# Mutating a minibinder against a Methylobacterium Tat pathway signal protein

The binder covers a surface of this Methylobacterium Tat pathway signal protein where several strands present hydrophobic side chains, bordered by loops with exposed backbone and polar groups. The starting design, a 69-residue minibinder, meets it mostly through two helices and the loop between them.

Target sequence: MRRAVLAGTLTLAIAGSASALPGRIPTFEKVAFAGRTLRVASLSALDQACQSLGPLAISLIDVPHAGRVTVEHGRDYPNFSALNTRSRCNTRKVPSTVILYTPAPGYTGSDEFAIEIVGPHGNVGRARYEISVR

Starting binder sequence: MKLDLDFLESMNNEAALIFAASFEPEDPGIVVRPKEKPIPSNSVRFTRLSDNRLLFEFGDLEVIATVDE

Every structure here is predicted, and every effect on binding comes from a calculation on those structures, not from a measurement.

Each candidate adds the mutations in its heading to the baseline, the best design so far, and is compared with it. Target residues are marked as such; all others are the binder's.

## Asparagine 13 to serine, phenylalanine 56 to tyrosine

Asn13, in the second helix, hydrogen-bonds to the target loop from Asn79 to Ser81 and packs along it. Phe56, in the third strand, has no lasting target contact.

Predicted binding is about the same, so the baseline stays. Ser13 keeps hydrogen bonds to the loop's backbone but gives up the packing, and Tyr56 still makes no lasting contact. Gains and losses elsewhere in the shifted pose may cancel.

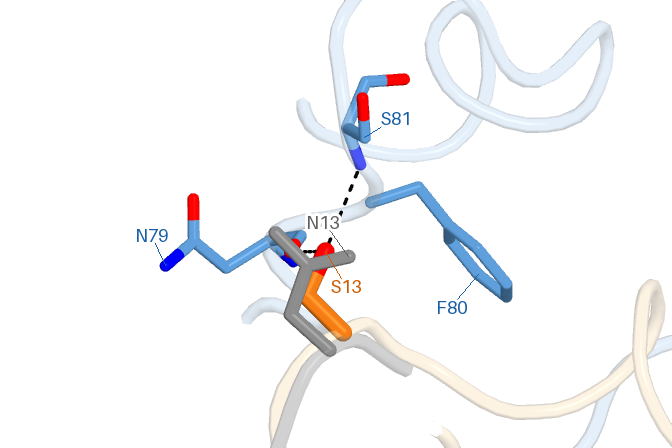
Asparagine 13 to serine beside target Asn79, Phe80 and Ser81, with the old side chain gray, the new one orange and target residues blue. Throughout, dashed lines are the polar contacts of just the one model drawn; only those that persist from model to model count as bonds in the text.

## Glutamate 26 to phenylalanine, threonine 47 to valine

Glu26 sits in a loop without steady target contact, while Thr47, in the second strand, grazes target Leu83.

The calculation shows no real preference, and neither mutation is kept. Val47 rests against target Leu83, but Phe26 only brushes target Thr11. The shifted pose loses backbone hydrogen bonds to target Gly23 and Arg24, perhaps offsetting the added hydrophobic contact.

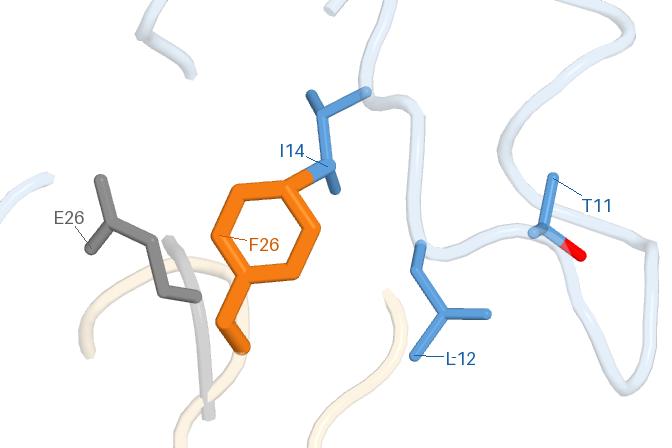
Glutamate 26 to phenylalanine, with target Thr11, Leu12 and Ile14.

## Alanine 15 to aspartate, isoleucine 30 to phenylalanine

Ala15, in the second helix, lies against target Leu43. Ile30, in the first strand, has no consistent target contact.

Computed binding goes down and the pair is dropped. The model cannot place the binder reliably. A carboxylate is probably costly beside a leucine, although the larger Phe30 could also disturb the binder's fold.

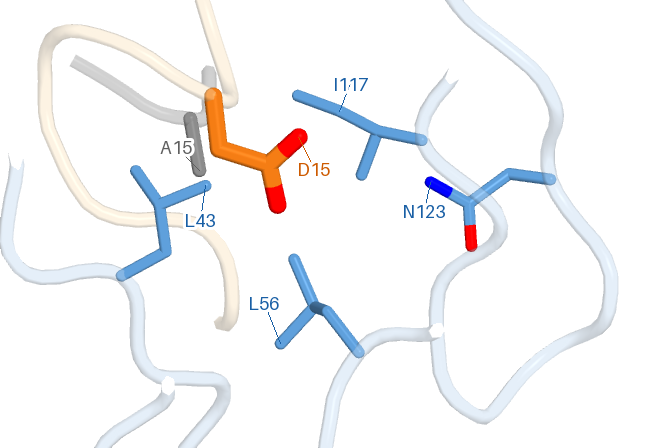
Alanine 15 to aspartate, with target Leu43, Leu56, Ile117 and Asn123.

## Aspartate 4 to serine, phenylalanine 46 to tyrosine

Asp4, in the opening loop, rests on target His121. Phe46, in the second strand, skims target Ser81 and Asn84.

The modelled interaction is essentially unchanged, as is the baseline. Ser4 loses its contact, while Tyr46 lies more firmly on those same polar residues. The pose shifts, giving Asp6 a salt bridge to target Arg86 but costing Glu14 its hydrogen bond to target Tyr129, an apparently even trade.

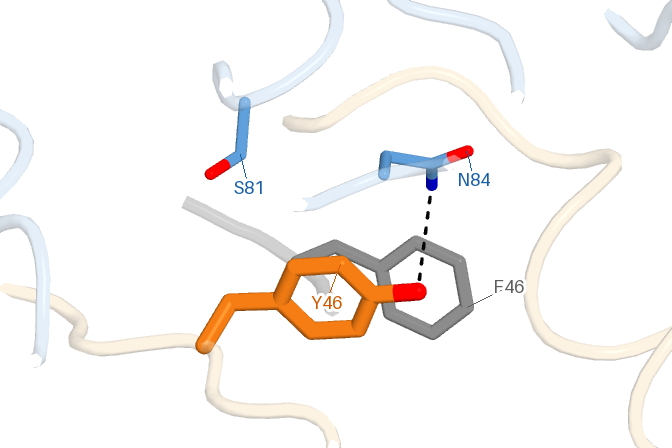
Phenylalanine 46 to tyrosine, with target Ser81 and Asn84.

## Aspartate 4 to tyrosine, glutamate 9 to aspartate

Asp4 touches target His121, and Glu9, in the first helix, hydrogen-bonds through its backbone to target Asn84.

This candidate is disfavored by the calculation and set aside. No dependable pose emerges. Aspartate supports a helix less well than glutamate, so it might unsettle that backbone contact, but the bulk of Tyr4 is another possible cause.

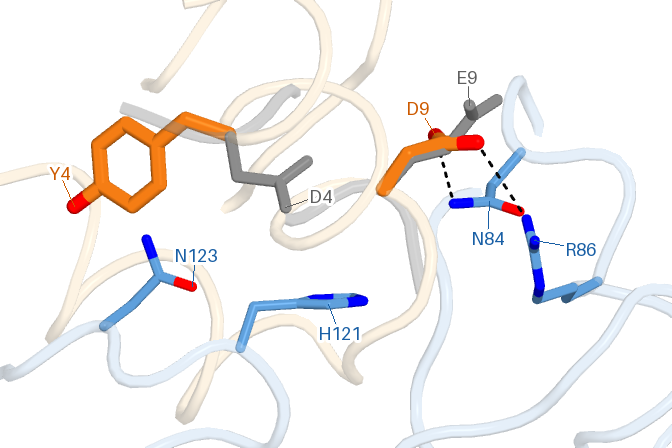
Glutamate 9 to aspartate and aspartate 4 to tyrosine, with target Asn84, Arg86, His121 and Asn123.

## Aspartate 4 to tyrosine, phenylalanine 46 to leucine

Asp4 again starts against target His121, and Phe46 lightly touches target Ser81 and Asn84.

Computed binding holds level, and the baseline remains. In a shifted pose, Tyr4 lies on target Asn123 and Leu46 grazes target Ser81 and Leu83. Tyrosine can evidently fit at position 4, which makes Asp9 the likelier problem in the previous candidate.

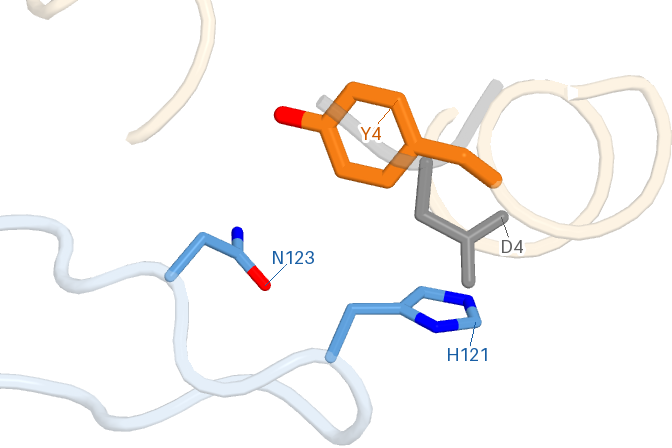
Aspartate 4 to tyrosine, with target His121 and Asn123.

## Asparagine 12 to serine, alanine 21 to methionine

Asn12, between the helices, hydrogen-bonds to the backbone of target Ser42 and Ser44 and packs against target Leu43 and Phe80. Ala21, in the second helix, makes backbone hydrogen bonds with target Gly23 and Arg24 and touches target Pro26.

Predicted binding is stronger, and both mutations enter the baseline. Ser12 hydrogen-bonds to target Ser44's backbone through its hydroxyl and main chain. Met21 lies across target Arg24 and Pro26, whose nonpolar carbons suit a long, flexible side chain. The shifted pose also brings Met11 onto target Ala45 and Pro120. The extra packing plausibly helps, but either mutation could be responsible.

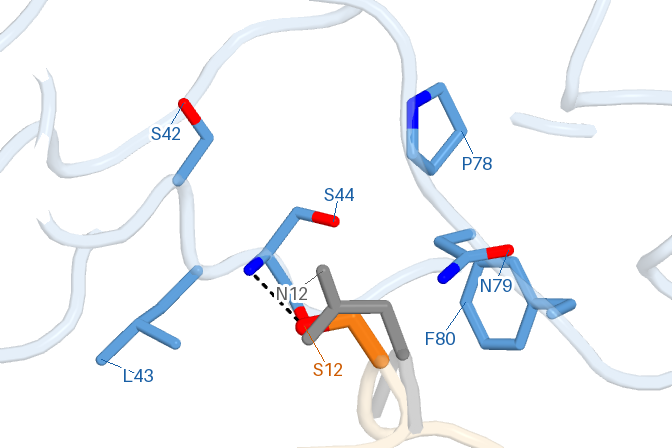
Asparagine 12 to serine, with target Ser42, Leu43, Ser44 and Phe80.

## Methionine 1 to leucine, serine 12 to isoleucine

Met1, at the binder's N-terminus, touches target Asn123. Ser12 hydrogen-bonds to the backbone of target Ser44.

The modelled interaction gets much weaker, so the pair is discarded. The binder's position becomes uncertain. Isoleucine cannot replace the hydroxyl's hydrogen bond and may crowd the target backbone, making it a likelier cause than the mild terminal mutation.

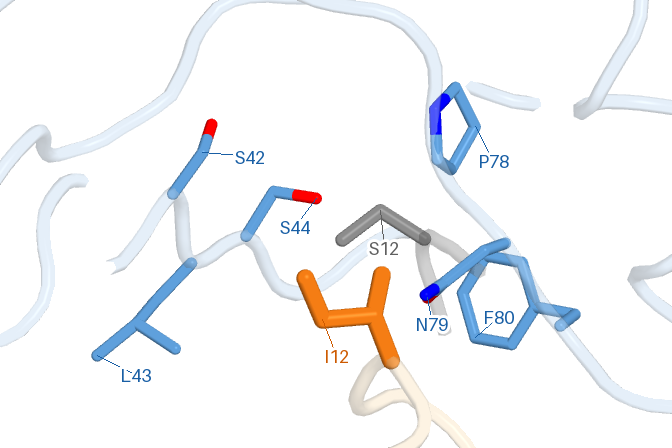
Serine 12 to isoleucine, with target Ser42, Leu43, Ser44 and Phe80.

## Asparagine 13 to histidine, valine 44 to alanine

Asn13 now hydrogen-bonds to target Ser81 and the backbone of target Asn79. Val44, in a loop, just reaches target Phe28.

Computed binding goes down, leaving the baseline in place. His13 makes only a backbone hydrogen bond with target Asn79, Ala44 has no lasting contact, and the pose shifts. The ring may fit this loop less well than a smaller side chain, though trimming Val44 could contribute.

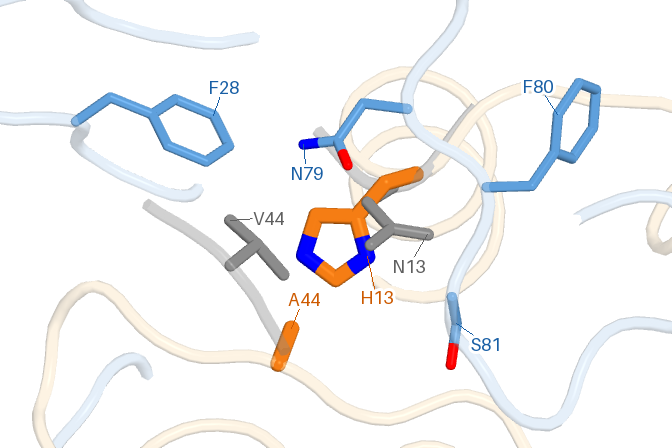
Asparagine 13 to histidine and valine 44 to alanine, with target Phe28, Asn79, Phe80 and Ser81.

## Serine 12 to alanine, asparagine 13 to serine

These neighbors hydrogen-bond to separate target loops, Ser12 at target Ser44 and Asn13 at target Asn79 and Ser81.

Predicted binding is weaker, and the candidate is dropped. Ala12 keeps the main-chain bond and touches target Pro78 and Phe80, but has no hydroxyl to offer. Ser13 remains well bonded, while Met11 leaves target Ala45 and Pro120. Since Ser13 is tolerated in the first candidate, suspicion falls on Ala12.

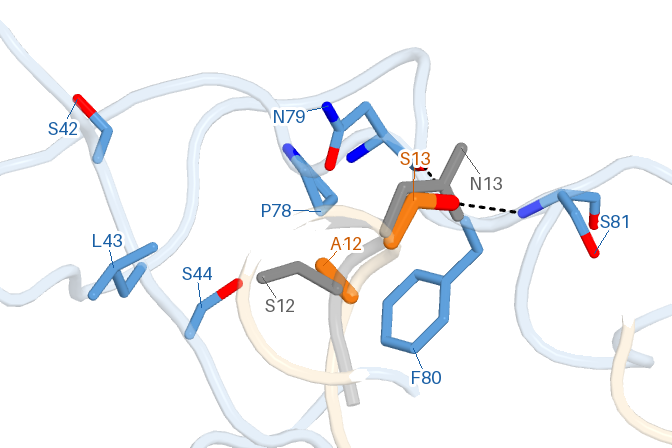
Serine 12 to alanine and asparagine 13 to serine, with target Ser44, Pro78, Asn79, Phe80 and Ser81.

## Methionine 21 to threonine, glutamate 24 to glutamine

Met21 covers target Arg24 and Pro26, and Glu24, in the following loop, rests on target Pro22.

The calculation disfavors these mutations, and neither is retained. Thr21 hydrogen-bonds to target Arg24's backbone and still touches target Pro26, but no longer packs against the arginine. Gln24 only skims target Gly23. Reduced packing along this loop may explain the decline.

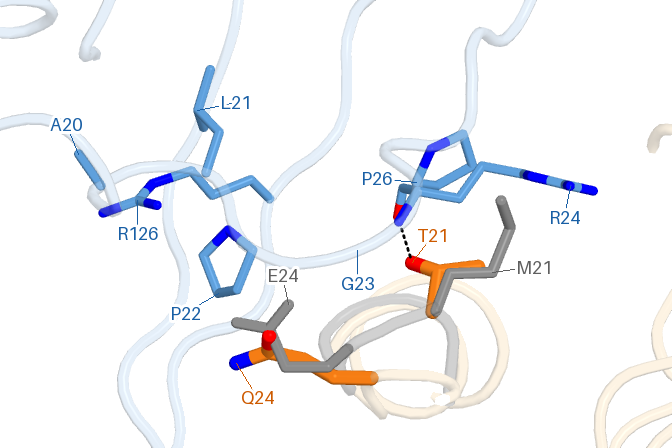
Methionine 21 to threonine and glutamate 24 to glutamine, with target Pro22, Gly23, Arg24 and Pro26.

## Serine 10 to aspartate, methionine 11 to isoleucine

Ser10, in the first helix, shares a backbone hydrogen bond with target Leu46. Met11, just beyond it, packs against target Ala45 and Pro120.

Computed binding goes down sharply, and the baseline stands. The model finds no convincing placement. Aspartate may bring charge too near hydrophobic surface, or branched isoleucine may lack methionine's reach and flexibility.

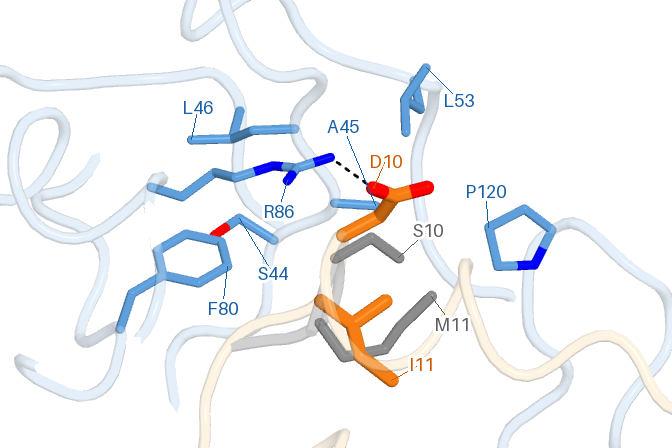
Serine 10 to aspartate and methionine 11 to isoleucine, with target Ala45, Leu46 and Pro120.

## Glutamate 14 to alanine, serine 41 to lysine

Glu14, in the second helix, forms a salt bridge with target Lys30, hydrogen-bonds to target Tyr129 and lies on target Phe28. Ser41, in a loop, touches target Glu29 and shares a backbone hydrogen bond with it.

The modelled interaction gets weaker, so neither mutation stays. No reliable pose is found. Alanine cannot make glutamate's polar contacts, a plausible cause, although Lys41 may share the blame.

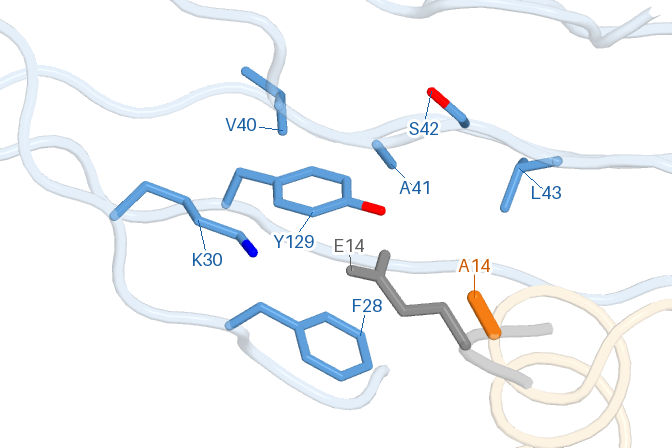
Glutamate 14 to alanine, with target Phe28, Lys30 and Tyr129.

## Glutamate 14 to serine, phenylalanine 19 to threonine

Glu14 engages target Phe28, Lys30 and Tyr129. Phe19, on the same helix, covers target Ile117, Gly119 and the stretch from Asn123 to Gly125.

Predicted binding is far weaker and the pair is discarded. Again the pose is unresolved. Serine is short and uncharged, and threonine cannot cover the flat surface that glycines leave open to a ring, so both losses may matter.

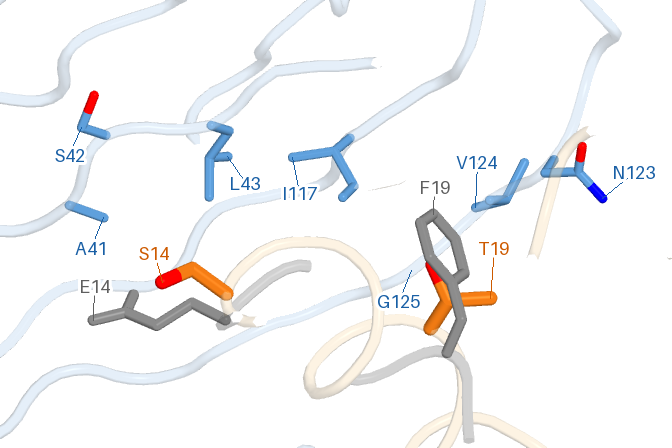
Glutamate 14 to serine and phenylalanine 19 to threonine, with target Leu43, Ile117, Asn123 and Gly125.

## Asparagine 13 to aspartate, phenylalanine 58 to tyrosine

Asn13 hydrogen-bonds to target Asn79 and Ser81. Phe58, in the third strand, lies along target Pro26, Thr27 and Phe28.

The calculation favors this candidate, which becomes the baseline. Asp13 packs against target Phe80 and Ser81 and hydrogen-bonds to target Ser81 and Asn84, suitable donors for a carboxylate. Tyr58 stays on target Phe28 while its hydroxyl reaches the backbone of target Glu29. Either set of new hydrogen bonds could account for the gain.

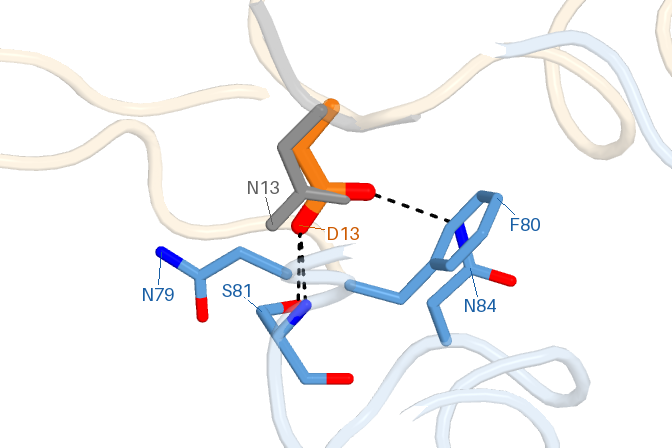
Asparagine 13 to aspartate, with target Asn79, Phe80, Ser81 and Asn84.

## Serine 12 to asparagine, aspartate 13 to serine

Ser12 hydrogen-bonds to target Ser44 and touches target Phe80, while Asp13 bonds to target Ser81 and Asn84.

Computed binding goes up, and both mutations carry forward. The restored Asn12 hydrogen-bonds to target Ser42's backbone, and Ser13 only grazes target Ser81. These sparser local contacts do not explain the gain. It may arise elsewhere: Asp6 forms a salt bridge with target Arg86, and Ile18 regains target Ile117.

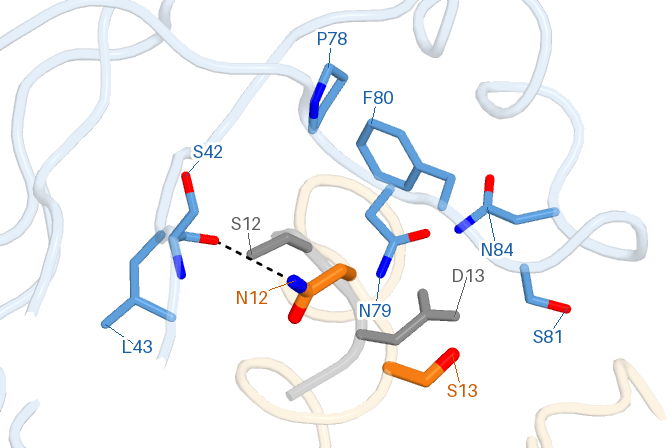
Serine 12 to asparagine and aspartate 13 to serine, with target Ser42, Phe80, Ser81 and Asn84.

## Phenylalanine 46 to glutamine, threonine 47 to isoleucine

Phe46 now sits against target Ser81, Leu83 and Asn84, and Thr47 brushes target Leu83.

Predicted binding is weaker, so the baseline is retained. Gln46 offers only a backbone hydrogen bond to target Ser81, while Ile47 packs against target Leu83. That hydrophobic contact apparently does not make up for the ring's lost coverage.

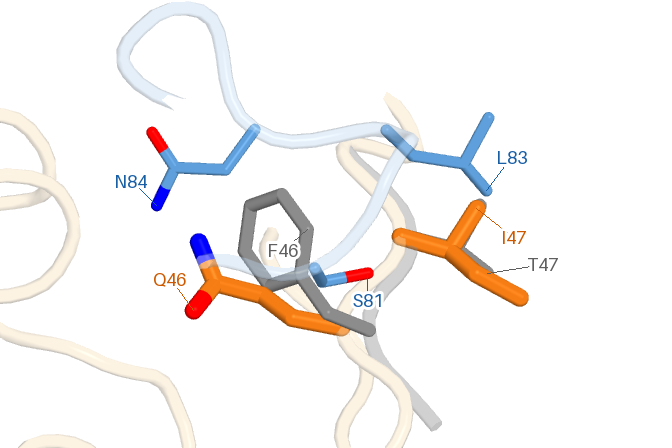
Phenylalanine 46 to glutamine and threonine 47 to isoleucine, with target Ser81, Leu83 and Asn84.

## Aspartate 6 to valine, phenylalanine 46 to methionine

Asp6, in the first helix, pairs with target Arg86. Phe46 covers target Ser81, Leu83 and Asn84.

The modelled interaction gets much weaker, and the mutations are dropped. Val6 has no lasting contact, Met46 only skims the ring's former partners, and the pose shifts. Since leucine at position 46 is tolerated on an earlier baseline, the lost salt bridge may matter more, but the effects cannot be separated.

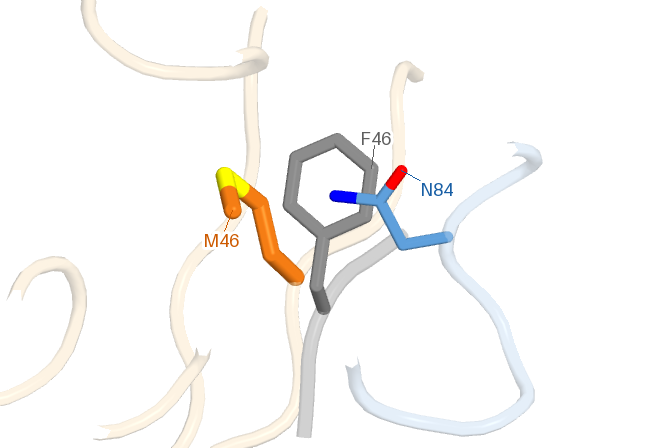
Phenylalanine 46 to methionine near target Asn84, with the old binder laid onto the new pose.

## The resulting design and the target's preferences

The best design is the candidate combining serine 12 to asparagine with aspartate 13 to serine. It differs from the start by asparagine 13 to serine, alanine 21 to methionine and phenylalanine 58 to tyrosine. Its predicted binding is far stronger, with a confidently modelled interface.

Final binder sequence: MKLDLDFLESMNSEAALIFAMSFEPEDPGIVVRPKEKPIPSNSVRFTRLSDNRLLFEYGDLEVIATVDE

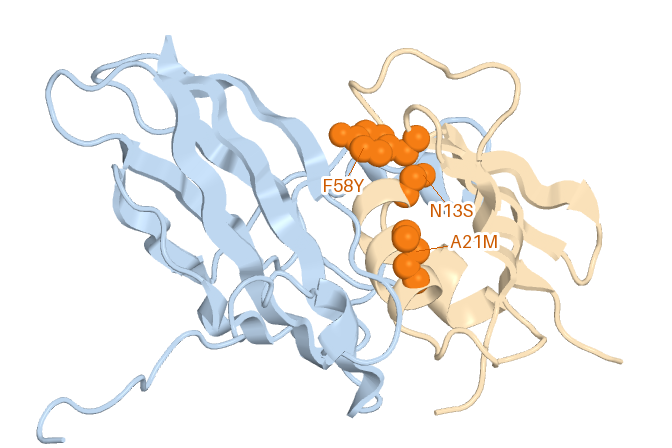
The whole final complex, with the target pale blue, the binder pale orange and side chains that differ from the start as orange spheres.

The predictions favor a hydrophobic second helix, with Leu17, Ile18 and Phe19 covering target Phe28, Ile117 and the strand around Gly125. Around it, they favor a long nonpolar residue at 21 over target Arg24 and Pro26, tyrosine at 58 by target Phe28 and Glu29, and a ring at 46 against target Ser81, Leu83 and Asn84. Acidic residues at 6 and 14 complement target Arg86 and Lys30.

Position 12 appears to need a compact hydrogen-bonding side chain, asparagine or serine, facing the target backbone. Position 13 accepts small polar residues, with the best choice depending on context.

Since mutations come in pairs, individual attributions remain inferences. The predictions advise against nonpolar residues at 12, histidine at 13, aspartate at 9 or 15, changing Ser10 and Met11 together, shrinking Phe19 or Met21, and removing the acids at 6 and 14.